# Substitutions in an antibody Fv modelled against acylphosphatase

The target was acylphosphatase from *Aminomonas paucivorans*: MDRKRPEPQLLCRRFLVEGRVQGVGFRRAGAEMARGLGLDGWIRNRGDRVEVLVQGAPEAVGAFARWLAQGPPWARVGCVKTWEEHPVPSGFCILPSVEEEDG

The starting Fv, with heavy chain (HC) and light chain (LC) each numbered sequentially, was: VH: EVQLVESGGGLVQPDGSLRLSCAVSGYSVLEGYYWNWIRQTPGKGLEWVASVDIEGDKSYNPSVKGRITISRDGSKNTFYLQMNSLRAEDTAVYYCAKATPIDDSFSTDVWGQGTLVTVSS VL: DIQLTQSPSSLSASVGDRVTITCRASKSLKLKETNILNWYQQKPGRAPKLLIYAASKLQSGVPSRFSGSGSGTDFTLTISSLQPEDFATYYCQQILNRRVTFGQGTKVEIK

All structures and binding outcomes here were computed, not measured.

## The HC loops and neighbouring LC positions

With HC Tyr34→Ala/Glu55→Ser, the binder was predicted to hold the target less firmly. The mutant lost an aromatic ring in CDR-H1 and a carboxylate in CDR-H2. Neither it nor the starting design could be placed reliably on the target, so contacts could not explain the decline. The starting design remained the running best.

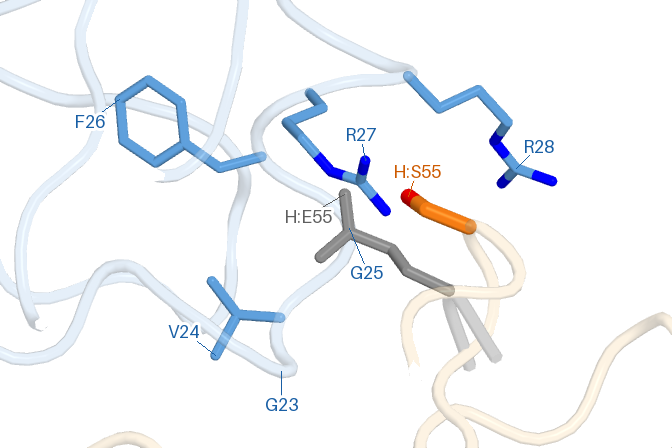
HC Glu55→Ser beside target Gly23 to Arg28, with the old side chain gray, the new one orange and target residues blue. The close-ups each come from a single predicted structure, whose polar contacts are dashed; some don't hold up in repeat predictions, and the text doesn't count them.

HC Pro101→His appeared to impair modelled binding. It exchanged a rigid CDR-H3 residue for a larger, polar ring, but produced no dependable pose and was dropped.

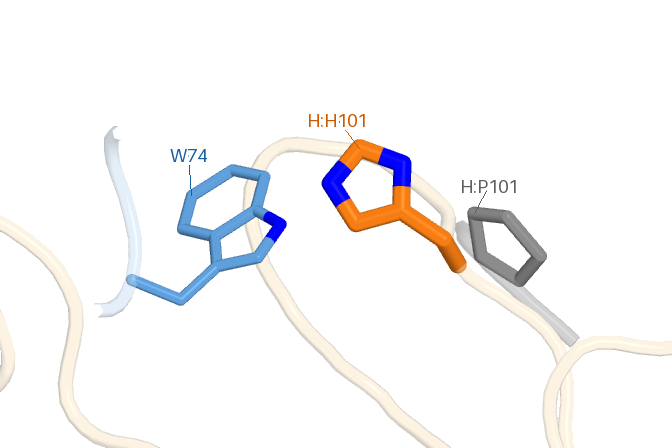
HC Pro101→His near target Trp74, with the two designs superimposed.

Next came HC Asp57→Trp, which tended to worsen predicted binding. A small CDR-H2 acid became a bulky aromatic, and the binder's placement stayed uncertain. Asp57 was retained.

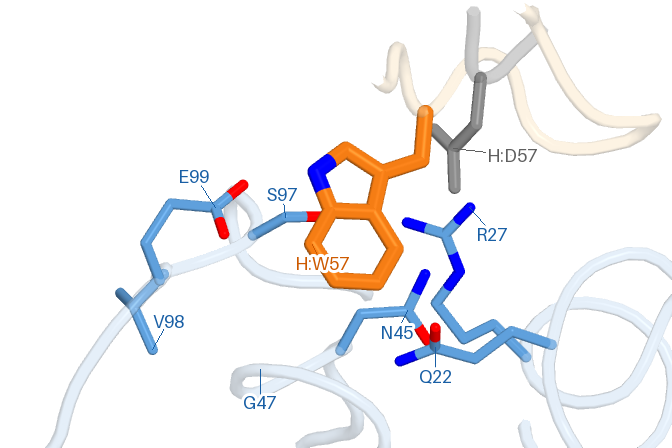
HC Asp57→Trp with target residues including Arg27, Asn45 and Ser97.

Checked in silico, HC Tyr34→Leu/Glu55→Gln/Phe106→Leu looked like a downgrade. Glutamine kept roughly the shape of glutamate without its charge, while two aromatic residues became aliphatic. With no settled complex, the loss could not be assigned to any one of these changes.

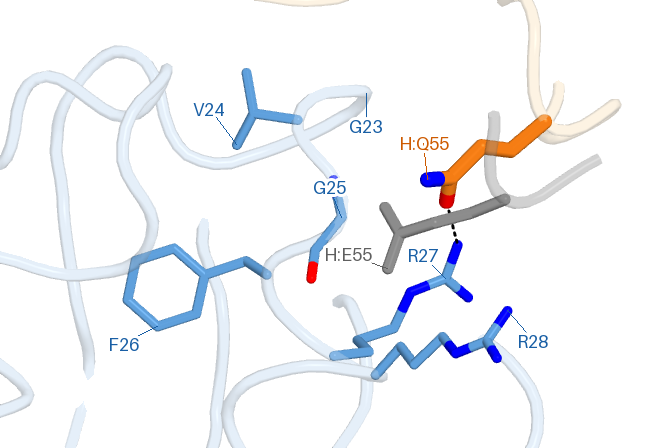
HC Glu55→Gln beside target Gly23 to Arg28.

If HC Glu55→Trp/LC Leu31→Val/LC Lys32→Leu were made, binding would probably be compromised. This mutant removed a charge from each of CDR-H2 and CDR-L1 and shortened LC residue 31. Its position on the target was unresolved, and the combination was set aside.

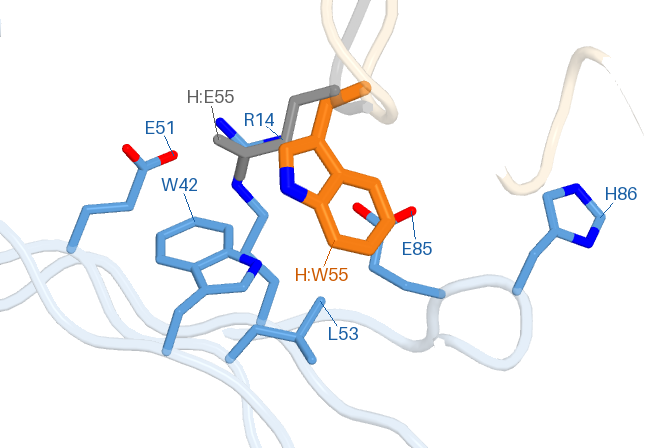
HC Glu55→Trp with target residues including Arg14, Trp42 and Leu53, with the two designs superimposed.

HC Pro101→Gly weakened predicted binding. Glycine allows far more backbone motion than proline and may have loosened CDR-H3, although no trustworthy pose was available to support this.

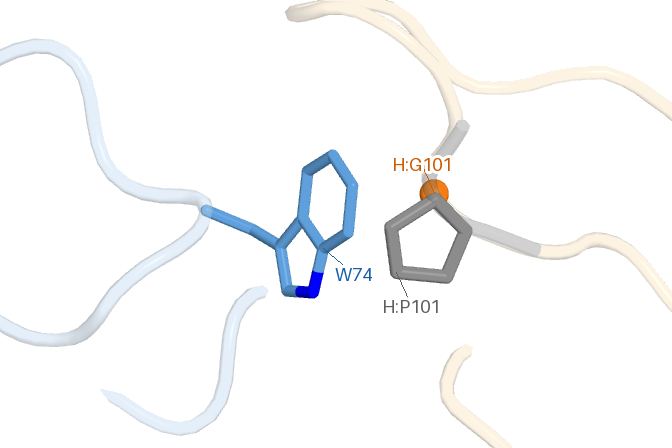
HC Pro101→Gly near target Trp74.

With HC Asp53→Ser/Asp103→Gly/Phe106→Ile, the modelled binder held the target less firmly. Two acids and an aromatic ring were lost together, and no clear binding mode emerged to separate their effects.

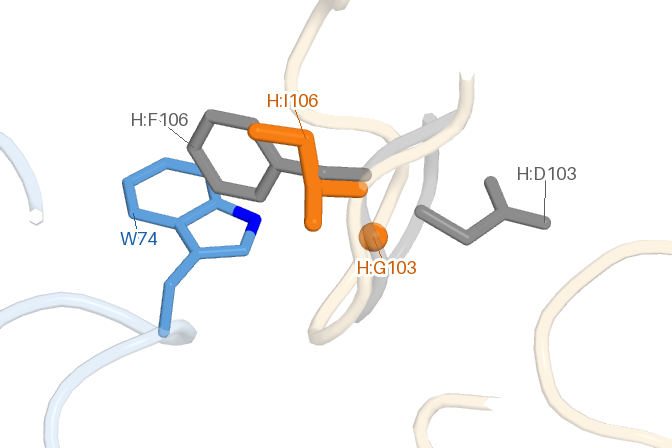
HC Phe106→Ile/Asp103→Gly and target Trp74, with the two designs superimposed.

HC Glu55→Trp/HC Asp103→Leu/LC Leu96→Asp appeared to impair computed binding. Two HC acids became hydrophobic, and CDR-L3 gained an acid. Every mutant lacking Glu55 had now fared worse, but each had carried other substitutions and none offered reliable contacts.

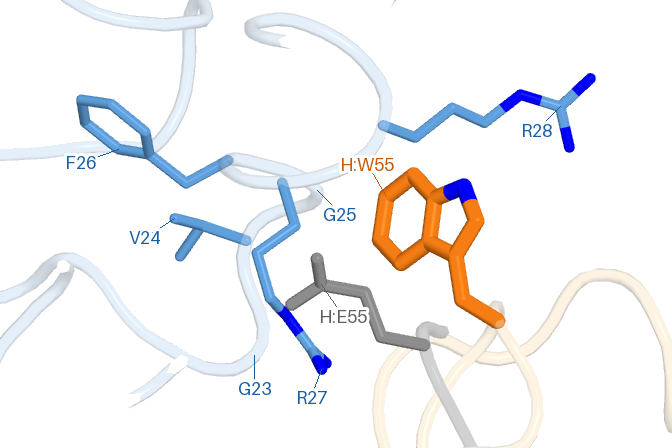
HC Glu55→Trp beside target Gly23 to Arg28.

The following mutant, HC Tyr33→Phe/Pro101→Thr/Asp103→Ala, tended to worsen predicted binding. It removed a hydroxyl from CDR-H1 and both the proline and an acid from CDR-H3. The pose remained too uncertain to interpret.

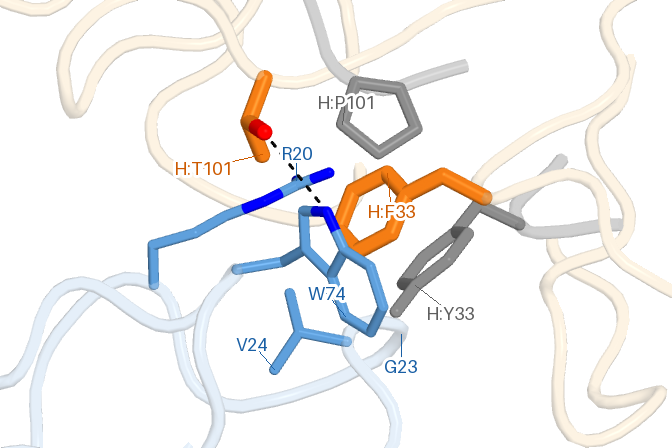
HC Tyr33→Phe/Pro101→Thr with target Arg20, Gly23, Val24 and Trp74.

Evaluated computationally, HC Asp53→Gly/Pro101→Val looked like a step down. Valine preserved a small hydrophobic side chain at position 101, though not proline's backbone constraint. The simultaneous loss of Asp53 and the unsettled pose left the cause open.

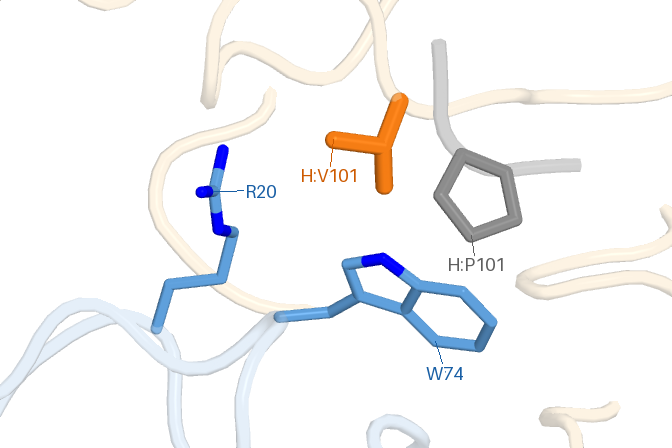
HC Pro101→Val near target Arg20 and Trp74.

If HC Pro101→Arg/Phe106→Arg were introduced, binding would probably suffer. The mutant added positive charge to CDR-H3, again without a credible pose. All five replacements of Pro101 had accompanied a decline, suggesting that proline suited this loop. The starting design was still the running best.

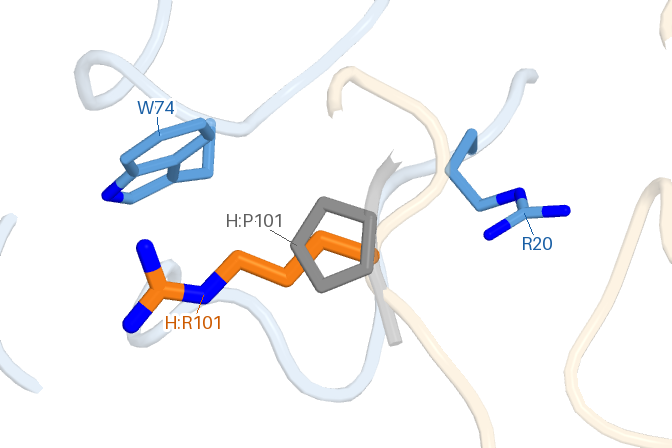
HC Pro101→Arg near target Arg20 and Trp74, with the two designs superimposed.

## CDR-L1

LC Lys32→Leu greatly strengthened predicted binding, and the mutant became the running best. The Fv now adopted a well-defined pose, with Leu32 resting against target Gly19 and Arg76. Lysine may have been repelled by that arginine, whereas leucine could cover the exposed glycine and the aliphatic part of the arginine without adding charge.

The same substitution had been part of an earlier, poorer mutant. HC Glu55→Trp, LC Leu31→Val or the two together had evidently outweighed its benefit there.

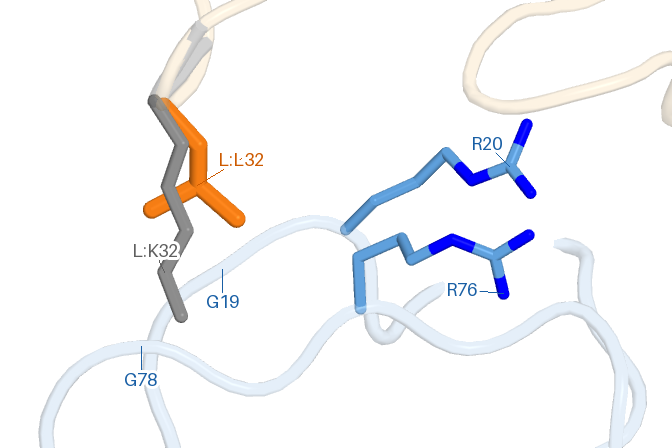
LC Lys32→Leu with target Gly19, Arg20, Arg76 and Gly78, with the two designs superimposed.

## HC position 33 and the adjacent loops

With HC Tyr33→Ser, the binder was predicted to hold the target far less firmly. In the running best, the tyrosine lay against target Val24 and Trp74; with serine, the complex could no longer be modelled reliably. The ring's hydrophobic contact therefore seemed important in this background, and the mutant was discarded.

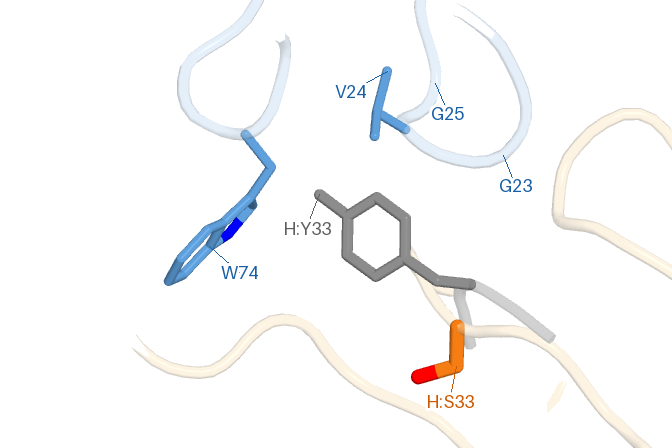
HC Tyr33→Ser near target Gly23, Val24, Gly25 and Trp74, with the two designs superimposed.

HC Tyr33→Ser/Asp104→Gly appeared to impair modelled binding. Besides the tyrosine ring, it removed an aspartate that had leaned against target Arg76 and formed a salt bridge with it. The pose again became uncertain. The decline was smaller than with Ser33 alone, which suggested that this salt bridge was dispensable. The running best was unchanged.

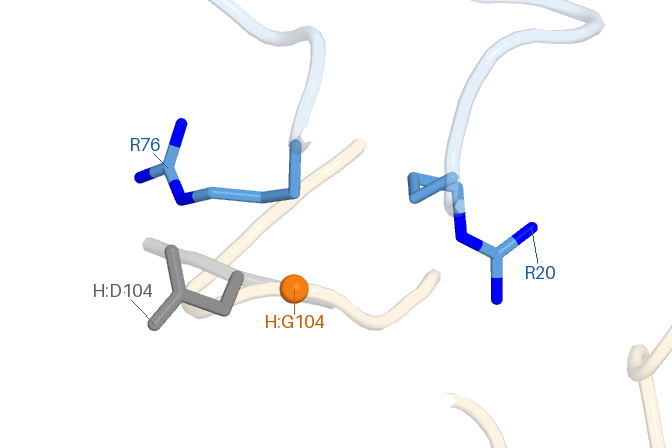
HC Asp104→Gly near target Arg20 and Arg76.

Then came HC Tyr33→Ser/Asp53→Glu, which improved predicted binding by a large margin and became the running best. Ser33 gave up the tyrosine's contact with target Val24, but still touched Trp74 and hydrogen-bonded to the backbone of Gly23. Glu53 kept the salt bridge that aspartate had made with target Arg27. Elsewhere, HC Ile54 gained contact with target Gly23 and LC Arg98 paired with target Glu99, while HC Phe106 lost contact with target Val24.

Because Ser33 alone had been strongly unfavorable, the outcome depended on its partner. The longer glutamate may have maintained the Arg27 bridge while letting the HC settle where a small serine could reach the target backbone. Glu53 was never tested alone, so its independent effect was unknown.

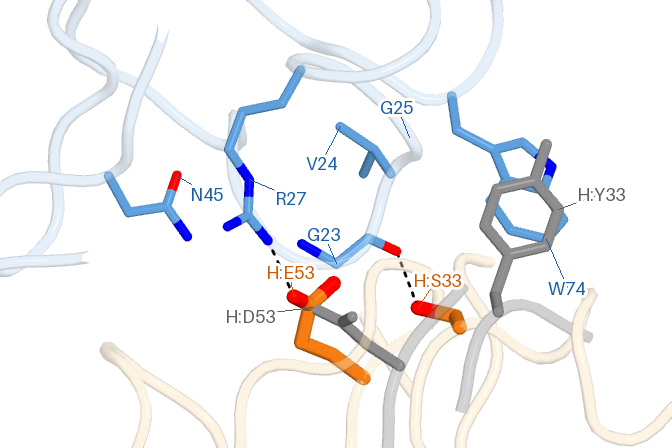
HC Tyr33→Ser/Asp53→Glu with target residues including Gly23, Val24, Arg27 and Trp74.

## The loops around target Arg20

Checked in silico, HC Asp104→Gly/LC Leu31→Tyr/LC Ile95→Glu looked like an upgrade, and it became the running best. LC Tyr31 covered target Gly19 and Arg20, as leucine had, and added a hydrogen bond to the Gly19 backbone. LC Ile95 had made no persistent contact, whereas Glu95 formed a salt bridge and a backbone hydrogen bond with target Arg20. HC Gly104 gave up aspartate's contact and salt bridge with target Arg76, and bonded to Arg20 through its backbone.

The surroundings also shifted. The backbone of HC Asp103 switched its hydrogen bond from target Arg20 to Arg76, and that of HC Ser105 released Arg20. HC Phe106 regained target Val24, LC Leu32 reached target Gly78, and LC Asn97 left target Asp48. Better polar pairing around Arg20 plausibly explained the gain, but no single substitution could be credited.

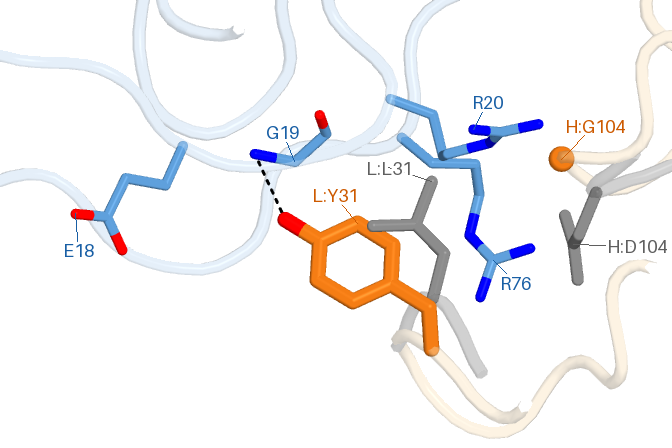
LC Leu31→Tyr/HC Asp104→Gly with target Glu18, Gly19, Arg20 and Arg76.

If LC Tyr31→Trp/Ile36→Val were made, binding would probably be severely compromised. Tryptophan still lay against target Gly19 and Arg20 but lost tyrosine's hydrogen bond to the Gly19 backbone. Valine, one carbon shorter than isoleucine, only grazed Arg20. Backbone hydrogen bonds from HC Asp103 to target Arg76 and from LC Leu96 to target Arg20 also disappeared. The pair seemed to disturb a close fit around Arg20, though their separate contributions were unresolved. Neither was kept.

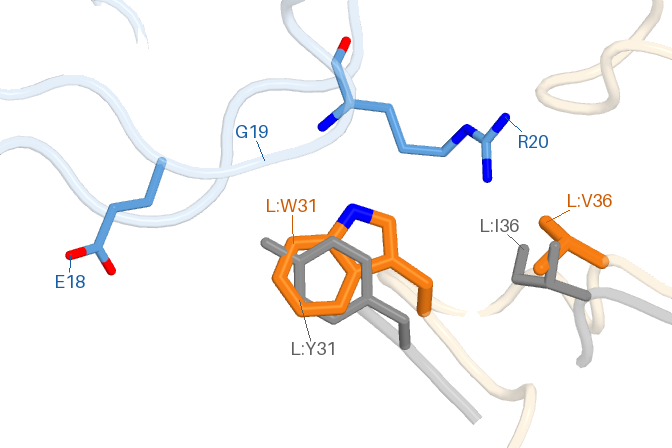
LC Tyr31→Trp/Ile36→Val with target Glu18, Gly19 and Arg20.

## The interface as a whole

The best design carried HC Tyr33→Ser/Asp53→Glu/Asp104→Gly and LC Leu31→Tyr/Lys32→Leu/Ile95→Glu. It had a well-defined modelled interface and was predicted to bind far better than the starting Fv.

Its sequence was: VH: EVQLVESGGGLVQPDGSLRLSCAVSGYSVLEGSYWNWIRQTPGKGLEWVASVEIEGDKSYNPSVKGRITISRDGSKNTFYLQMNSLRAEDTAVYYCAKATPIDGSFSTDVWGQGTLVTVSS VL: DIQLTQSPSSLSASVGDRVTITCRASKSLKYLETNILNWYQQKPGRAPKLLIYAASKLQSGVPSRFSGSGSGTDFTLTISSLQPEDFATYYCQQELNRRVTFGQGTKVEIK

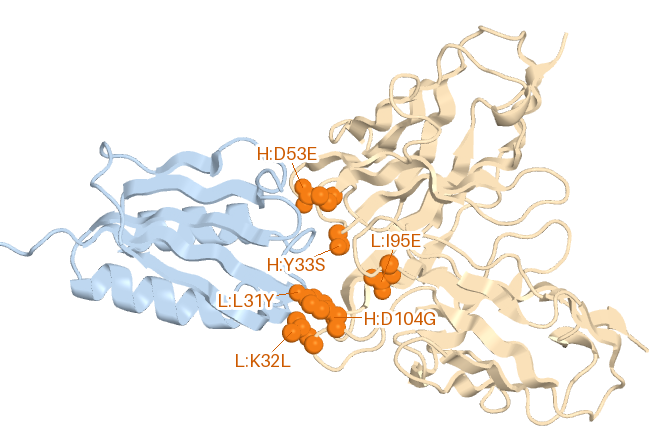
The whole complex, with the target pale blue, the binder pale orange and side chains that differ from the start as orange spheres.

The predictions favored acidic side chains facing the target's arginines. HC Glu53, Glu55 and Asp57 all formed salt bridges with target Arg27, HC Glu31 paired with target Arg28, and LC Glu95 with target Arg20. HC Glu55 also hydrogen-bonded to the backbone of target Phe26, Arg27 and Arg28, at the start of a helix, where exposed amides suit a carboxylate. HC Asp57 added hydrogen bonds to target Asn45 and Ser97.

Around target Gly19, Arg20 and Arg76, the models favored close packing supported by hydrogen bonds. This meant an uncharged, hydrophobic leucine at LC 32, which gave the clearest single-substitution gain, along with a hydroxyl-bearing ring at LC 31 and isoleucine at LC 36. LC Thr34 and the backbones of LC Leu32, LC Leu96, HC Asp103 and HC Gly104 supplied further hydrogen bonds to the two arginines.

The target's Gly23, Val24 and Trp74 called for largely nonpolar cover, provided by HC Tyr34, Ile54, Pro101 and Phe106. Serine at HC 33 was favored only alongside HC Glu53.

The predictions argued against lysine at LC 32, replacing HC Pro101 and putting tryptophan at HC 57. Combinations that removed HC Glu55, or paired LC Trp31 with LC Val36, were likewise disfavored. Context mattered throughout: both LC Leu32 and HC Ser33 appeared in better and worse mutants, depending on the substitutions that accompanied them.